The target is a DUF296 domain-containing protein from Alphaproteobacteria.

Target sequence: MIADIATRFEPRSMRHPGPAAASRLVTASEPSARAALVVLPTGVDLLSGLVDAAGEAPAAVFTLLSGELSRCVHCLAAPDVTGRTVATYTDWLCFADATVLGGSATIGWSVDGARMVHSHAWFALPASGTLGGGHLDPARCIVGREGLRLRATFFEQIDVHQSPDLETNHAVFAPAAIGEPA

Starting minibinder sequence: MSKWKLLFDGEVIANLLVEDEGDDVTVYVDFLDDVSPELIDFIEDSTIIMAGQLANRVAGKEADTVTIKYRDANGKPRTVVIDENGIREEDN

The two are predicted to dock like this:
Amino acid sequence: MIADIATRFEPRSMRHPGPAAASRLVTASEPSARAALVVLPTGVDLLSGLVDAAGEAPAAVFTLLSGELSRCVHCLAAPDVTGRTVATYTDWLCFADATVLGGSATIGWSVDGARMVHSHAWFALPASGTLGGGHLDPARCIVGREGLRLRATFFEQIDVHQSPDLETNHAVFAPAAIGEPA
Amino acid sequence: MSKWKLLFDGEVIANLLVEDEGDDVTVYVDFLDDVSPELIDFIEDSTIIMAGQLANRVAGKEADTVTIKYRDANGKPRTVVIDENGIREEDN
Repeated sequence: MIADIATRFEPRSMRHPGPAAASRLVTASEPSARAALVVLPTGVDLLSGLVDAAGEAPAAVFTLLSGELSRCVHCLAAPDVTGRTVATYTDWLCFADATVLGGSATIGWSVDGARMVHSHAWFALPASGTLGGGHLDPARCIVGREGLRLRATFFEQIDVHQSPDLETNHAVFAPAAIGEPA
Repeated sequence: MSKWKLLFDGEVIANLLVEDEGDDVTVYVDFLDDVSPELIDFIEDSTIIMAGQLANRVAGKEADTVTIKYRDANGKPRTVVIDENGIREEDN
């Protein structure tokens, strides 16, 4: 419920620097996706844990449900005052002992063909009574005590690739049916 | 009642007050005076979403109604309500 509501809100002030694409929506469909509950064990980095959970699936999406990160490395989108991109990213911030409040992750392929995880999360830092959120660095985020619980959907006939998007002037993660031209 | 701080890029940019009345939770978001209107506008929707998720965590369950109150980039008071029917904005 809350995750579905979250995906309906977009920043209202952002403008796109490049030429408009013919369509901002890129879709693919999967008739036989498999759903599962995944628990990542304490001490695993988020990248390795999700790659292992996805196994041979060409793509998977995850909803972060609950758990802790003993190390939370993230950055945030901020306005790009140059106008060259839709947004820019802050430097990486590293916090200990974050409680995950929610988030998402997608596993697919980088522009170089390497396995890649794109993830965003919201978290609490109970020791300081603070709330944060942003773009996770999956390789440097470490699952904490009690593990990390996720809902997963695994695809067999879709993969997801990072590719350039001329309208936003960023590389974006887009789905494609396997075997179709990029 | 619990007090939280919102971080952006390592800096506190808002104080949050969570009033947990059992089935109903209200979150007041008070952006600090030195936060630019441009930044408030940029993060407004993300802040609403995070406040809703914080409300449920403070309540220890999915609340029946979460009400989020804040001032937007123009200083206008806003009220957002999240319940089983979705998310909506109400008049103040």

All structures and binding effects described here, however plausible, are computed rather than measured.

## Design 1: position 53

The change is Gln53 to Ala in the binder's first helix, where the glutamine rests against target Ile2 and Leu101. With alanine, predicted binding improves greatly. Ala53 keeps the Leu101 contact and the binder shifts, perhaps because a small nonpolar side chain lets the helix sit better on this hydrophobic surface. This design becomes the running best.

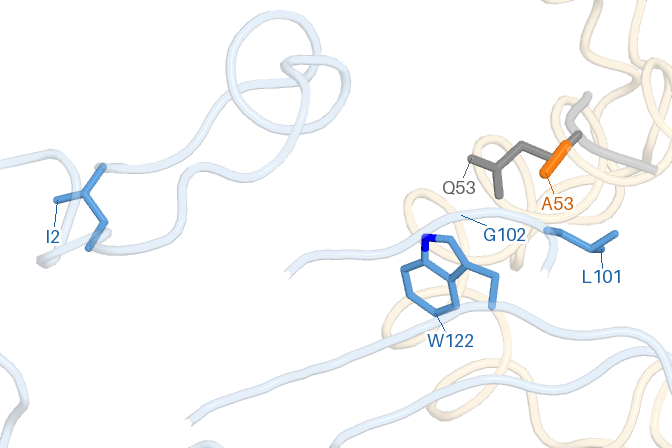
Gln53 to Ala, with the old side chain gray, the new one orange, and target Ile2, Leu101 and Trp122 blue. The close-ups each come from a single predicted structure, whose polar contacts are dashed; some don't hold up in repeat predictions, and the text doesn't count them.

## Design 2: positions 9 and 49

Asp9 to Leu alters a loop residue touching target Thr90, and Ile49 to Ser a helix residue touching target Trp122. The variant is expected to bind far less avidly than the running best. The binder moves: Leu9 meets target Phe9, Ser49 has no stable partner, and binder Phe8 leaves target Leu76 and Ala78. Losing hydrophobic cover on the tryptophan is a plausible cause, though either change could be responsible. Neither is kept.

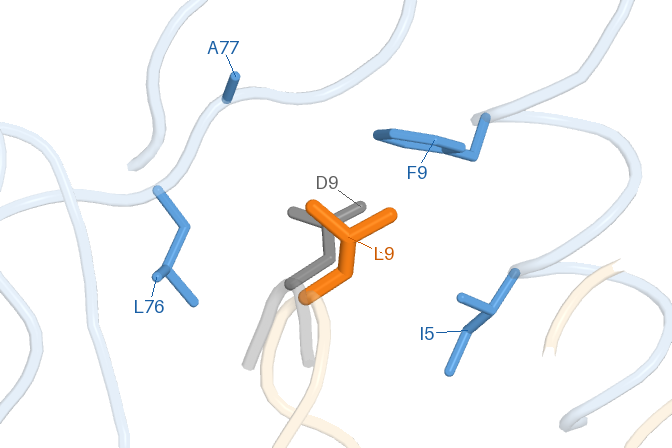
Asp9 to Leu near target Ile5, Phe9 and Leu76, with the old binder overlaid on the new pose.

## Design 3: position 8

Phe8 to Tyr adds a hydroxyl to a ring on the binder's first strand that contacts target Leu76 and Ala78. Against the target, this form is predicted to outperform the running best. Tyr8 stays on Leu76 and hydrogen-bonds to the backbone of target Ala77, which probably helps anchor the ring. Binder Phe42 also gains contact with target Met14. The change is carried forward.

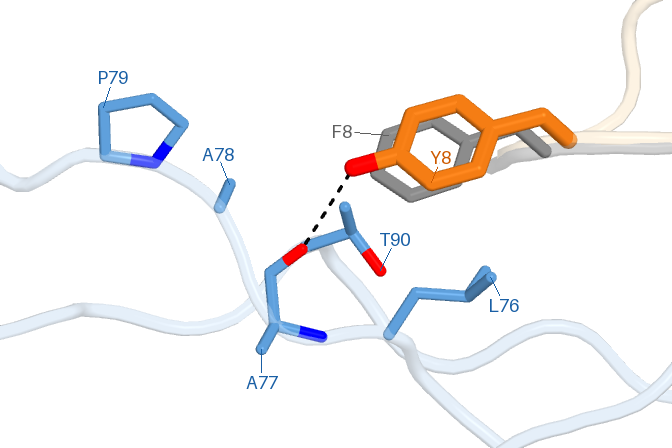
Phe8 to Tyr beside target Leu76, Ala77 and Ala78.

## Design 4: position 42

Phe42 to Val replaces a ring on the binder's helix that lies across target Met14, Ala77 and Ala78. With valine, modelled binding weakens. Val42 touches both alanines and target Pro79 but misses Met14, suggesting that it is too short to fill the site. Phenylalanine stays.

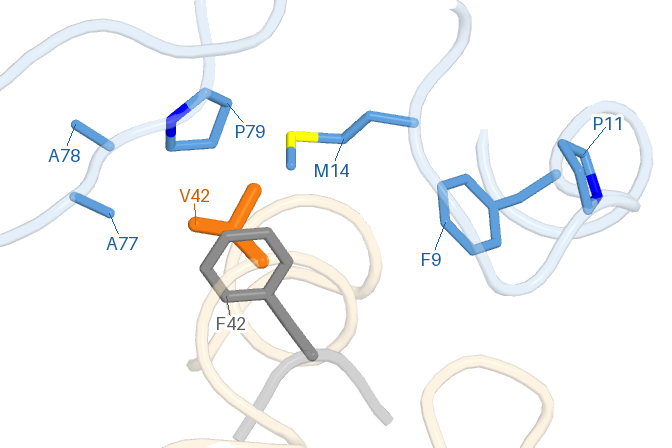
Phe42 to Val among target Met14, Ala77, Ala78 and Pro79.

## Design 5: position 42

Phe42 to Lys puts a flexible, charged side chain where the ring meets target Met14, Ala77 and Ala78. The variant is predicted to bind far less avidly than the running best and is dropped. It cannot be placed reliably on the target, so its contacts are unknown, but burying a charge in this nonpolar patch would probably be costly.

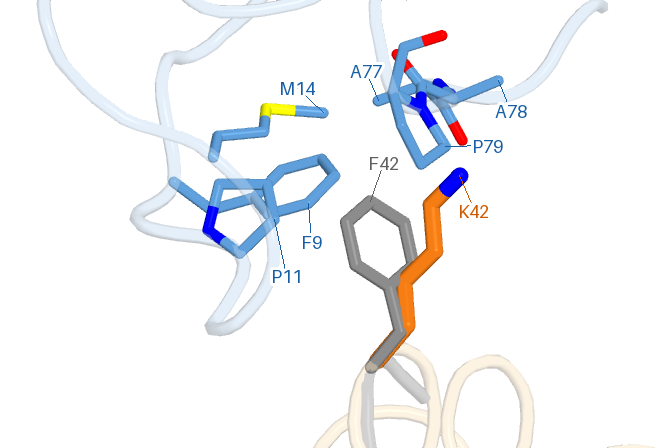
Phe42 to Lys, overlaid on the earlier design's pose, near target Met14, Ala77 and Ala78.

## Design 6: positions 5 and 38

Lys5 to Leu comes with Glu38 to Phe. The lysine's backbone pairs with that of target Gly129 and Leu131, while the glutamate, on the helix, has no lasting contact. This form is computed to perform far worse than the running best and is set aside. Leu5 retains the hydrogen bonds and touches target Thr130, and Phe38 reaches target Ser13 and Pro79. These added contacts do not explain the loss.

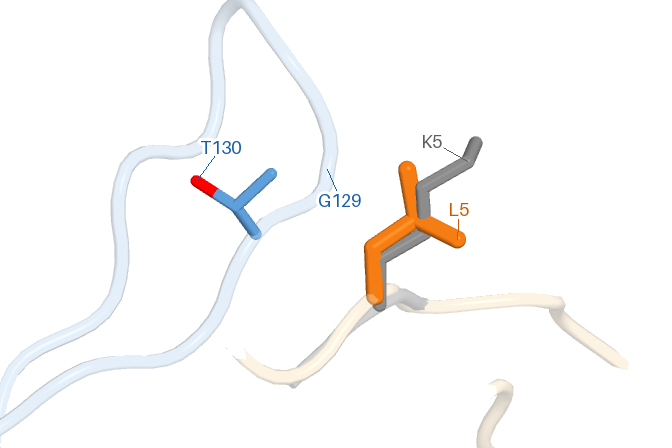
Lys5 to Leu beside target Gly129 and Thr130.

## Design 7: positions 41 and 46

The binder's helix takes Asp41 to Ser and Ser46 to Glu. Asp41 only grazes target Arg12, and Ser46 has no regular partner. With both changes, predicted binding holds steady. Ser41 brushes target Ser13, Glu46 hydrogen-bonds to target His120, and binder Asp45 forms a salt bridge with Arg12. The new polar pairs may only repay the cost of shedding water. Neither change is adopted.

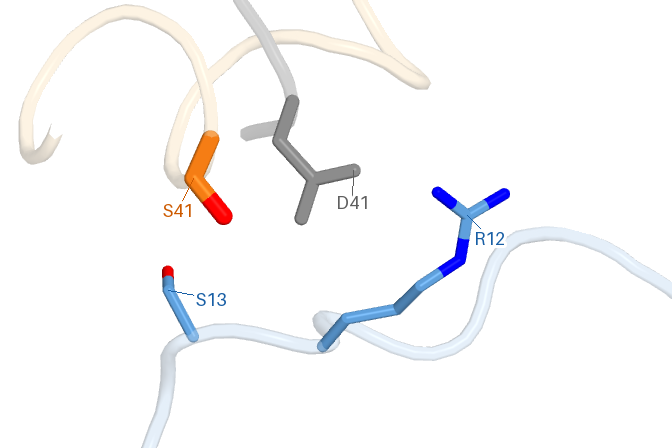
Asp41 to Ser near target Arg12 and Ser13.

## Design 8: positions 37 and 57

Pro37 to Ala and Arg57 to Tyr both fall in the helix. The proline makes no sustained contact, while the arginine leans on target Leu101. The variant is expected to bind more avidly than the running best. Ala37 remains uninvolved, but Tyr57 spans target Thr99, Leu101 and Ala124. A broad ring plausibly suits this largely nonpolar patch, although Ala37 could contribute through the helix itself. Both changes are carried forward.

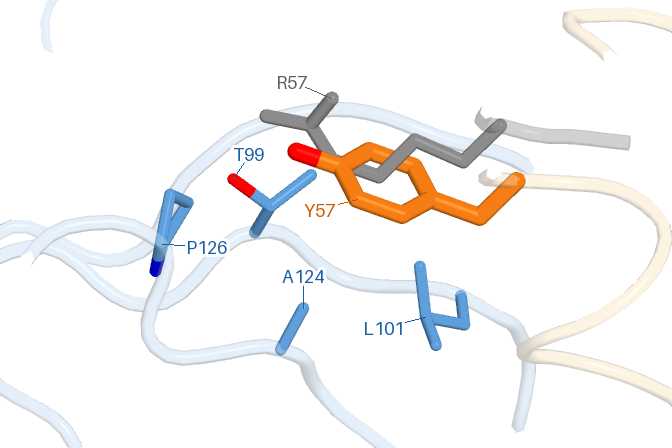
Arg57 to Tyr beside target Thr99, Leu101 and Ala124.

## Design 9: position 41

Asp41 to Glu lengthens a side chain that skims target Arg12 and Ser13. Against the target, this form is modelled to perform on a par with the running best. Glu41 finds no stable contact, consistent with a peripheral position, and the aspartate stays.

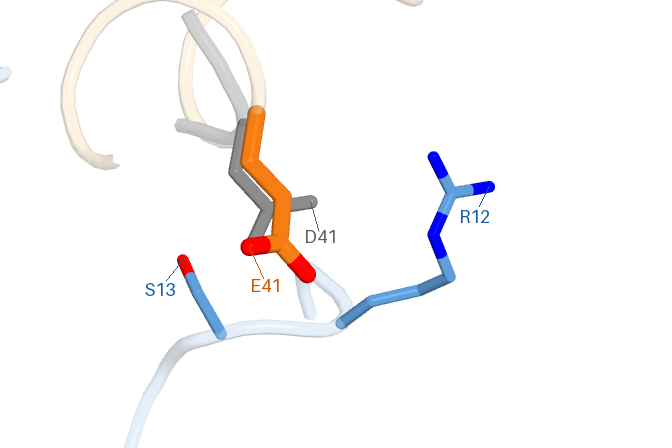
Asp41 to Glu near target Arg12 and Ser13.

## Design 10: positions 7 and 87

Leu7 to Val and Ile87 to Val shorten two strand residues. Leu7 touches target Phe95 and Thr130 and bonds to the backbone of target Leu131, while Ile87 has no persistent contact in the running best. With both valines, computed binding is about unchanged. Val7 preserves those interactions, which may explain the tolerance, and Val87 stays unengaged. Binder Tyr57 trades target Ala124 for Pro126, which binder Trp4 also reaches. Neither change is kept.

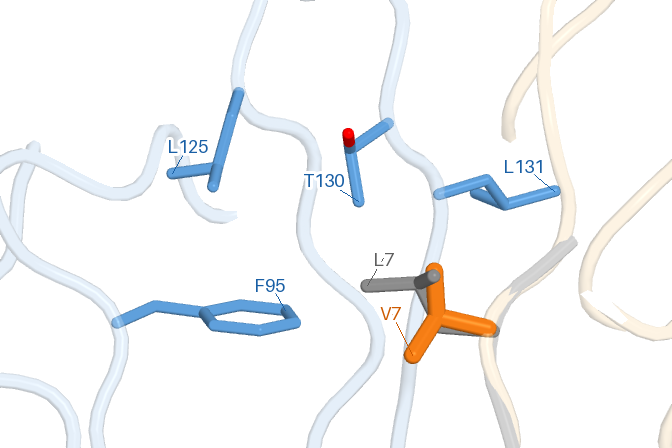
Leu7 to Val among target Phe95, Thr130 and Leu131.

## Design 11: position 86

Gly86 to Tyr adds a ring at a binder loop position with no firm target contact. The variant is predicted to bind about as well as the running best. The tyrosine finds no partner either, so it seems to add little and is not retained.

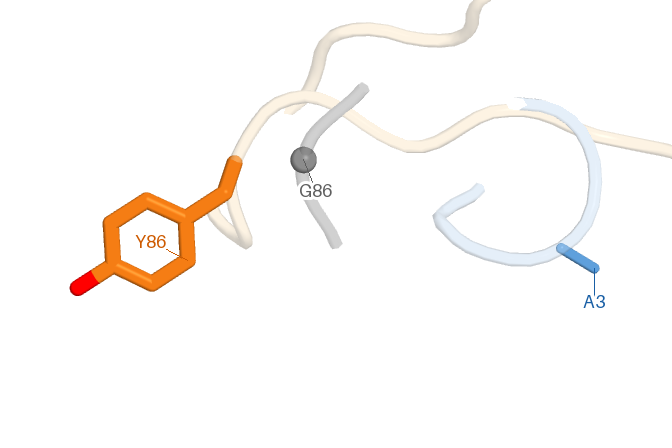
Gly86 to Tyr, shown with target Ala3.

## Design 12: position 87

Ile87 to Lys places a charge on the binder's sixth strand, where the isoleucine has no steady hold on the target. This form is expected to perform on a par with the running best. Lys87 is similarly unengaged, presumably leaving its charge in water. Isoleucine stays.

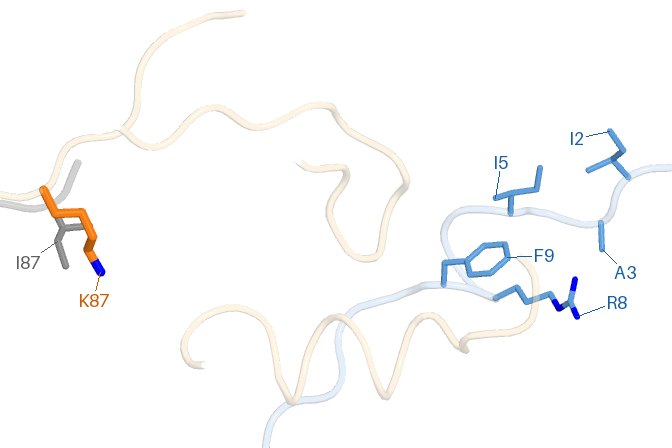
Ile87 to Lys, shown with target Ile5, Arg8 and Phe9.

## Design 13: positions 57 and 80

Tyr57 to Met replaces the ring on target Thr99, Leu101 and Ala124, and Val80 to Phe enlarges a strand residue outside the interface. With the pair, predicted binding weakens. The binder shifts, Met57 loses Thr99, and Phe80 gains no stable contact. Methionine may cover the patch less fully, though an effect of Phe80 cannot be excluded. Both are dropped.

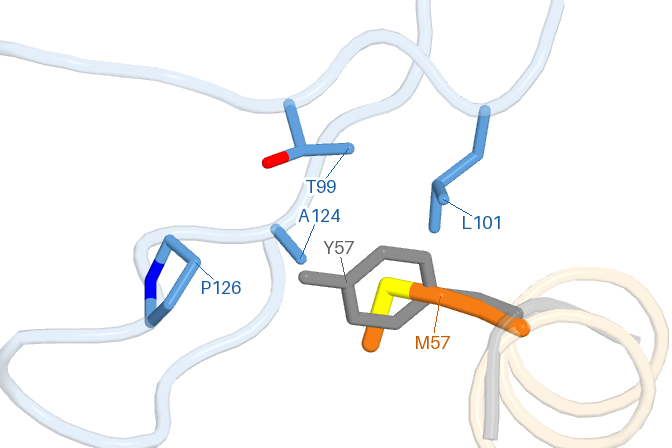
Tyr57 to Met beside target Thr99, Leu101 and Ala124.

## Design 14: position 6

Leu6 to Tyr alters a first-strand residue nestled against target Leu131. The variant is expected to bind far less avidly than the running best. Tyr6 hardly meets Leu131 and the binder moves, suggesting that the larger, more polar ring does not fit the leucine's space. Leucine stays.

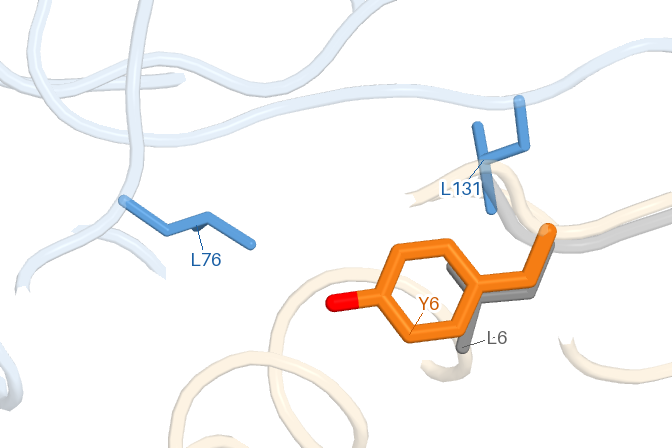
Leu6 to Tyr near target Leu76 and Leu131.

## Design 15: position 62

Glu62 to Val removes a charge from a binder loop position without a regular target partner. This form is computed to match the running best. Val62 also lacks a partner, so its hydrophobicity probably goes unused, and it is not adopted.

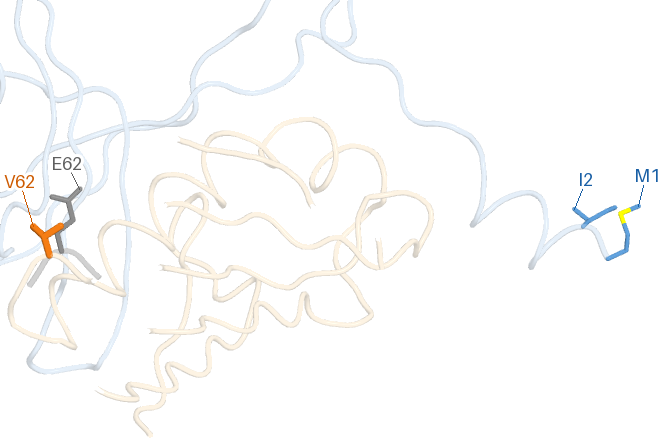
Glu62 to Val, shown with target Met1 and Ile2.

## Design 16: position 62

Glu62 to Arg reverses the charge of the same unengaged residue. With arginine, modelled binding holds steady. The binder shifts, bringing its Arg78 near the like-charged target Arg8, but Arg62 makes no lasting contact. Charge at position 62 appears to matter little, and glutamate stays.

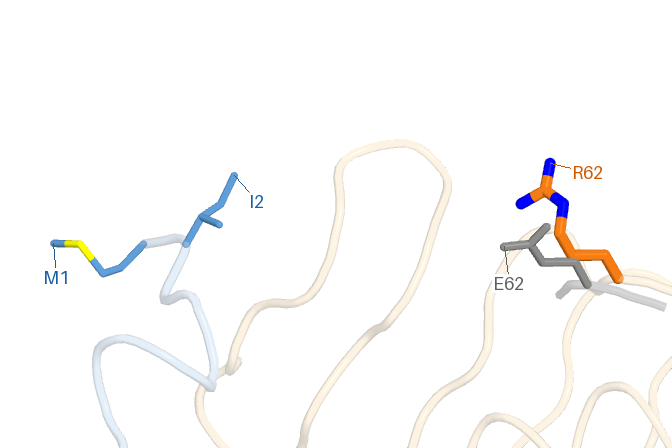
Glu62 to Arg, shown with target Met1 and Ile2.

## Design 17: positions 80 and 82

Val80 to Trp and Ile82 to Trp enlarge two residues on the binder's fifth strand, both outside the interface. The variant is predicted to bind about as well as the running best. Neither ring settles on the target, and neither is kept. This tolerance of bulk at position 80 hints that Met57 is the costlier change in design 13.

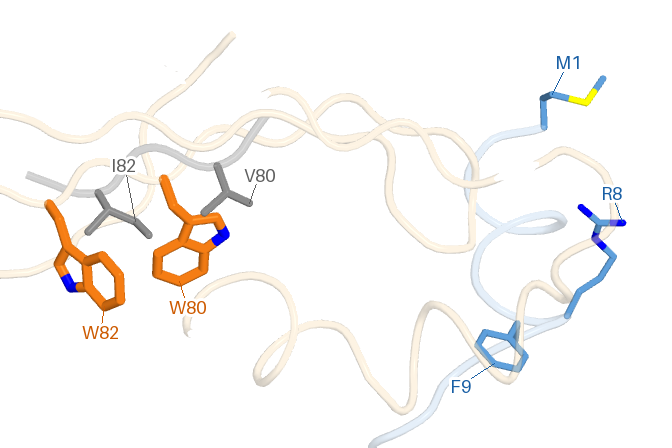
Val80 to Trp and Ile82 to Trp, shown with target Met1, Arg8 and Phe9.

## Design 18: position 9

Asp9 to Pro alters the binder loop residue resting on target Thr90. Against the target, this form is predicted to perform worse than the running best. Pro9 still touches Thr90, so the contacts offer no explanation, though proline's restricted backbone may strain the loop. Aspartate stays.

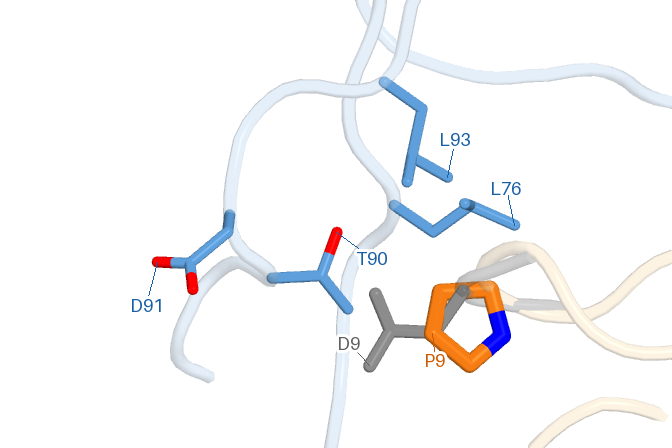
Asp9 to Pro near target Leu76, Thr90 and Asp91.

## The overall best and what the target favors

Design 8 is the overall best, with predicted binding far better than that of the start. It carries Phe8 to Tyr, Pro37 to Ala, Gln53 to Ala and Arg57 to Tyr.

Final sequence: MSKWKLLYDGEVIANLLVEDEGDDVTVYVDFLDDVSAELIDFIEDSTIIMAGALANYVAGKEADTVTIKYRDANGKPRTVVIDENGIREEDN

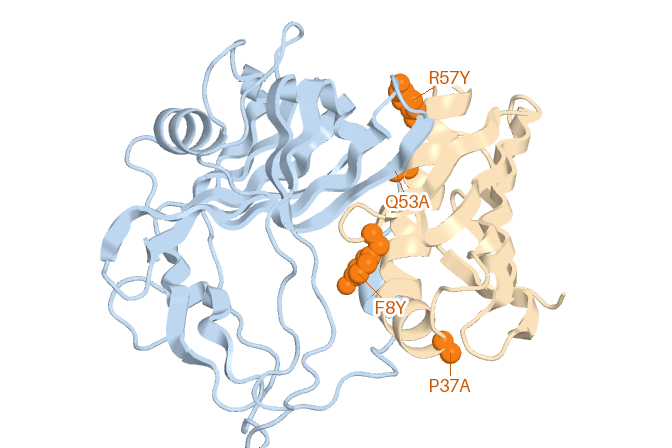
The final complex, with the target pale blue, the binder pale orange, and side chains that differ from the start as orange spheres.

The predictions favor an interface built on one strand and one helix. On the strand, binder positions 5 and 7 bond to the target backbone around Gly129 and Leu131, while binder Trp4 covers target Ala124, Gly129 and Thr130. Position 6 favors leucine over tyrosine against target Leu131, position 7 appears to accept leucine or valine, and position 8 favors a ring that can hydrogen-bond to target Ala77.

On the helix, the predictions favor a large hydrophobic ring at 42, a small side chain at 53 against target Leu101, and probably an aromatic residue at 57. Binder Ile49 and Met50 provide nonpolar cover for target Trp122, and binder Glu44 forms a salt bridge with target Arg12, though none of these is varied alone.

The choices to avoid are valine or lysine at 42, glutamine at 53, tyrosine at 6 and proline at 9, along with the pairs Leu9 with Ser49 and Leu5 with Phe38. Changes at the peripheral binder positions 41, 62, 82, 86 and 87 offer little predicted gain.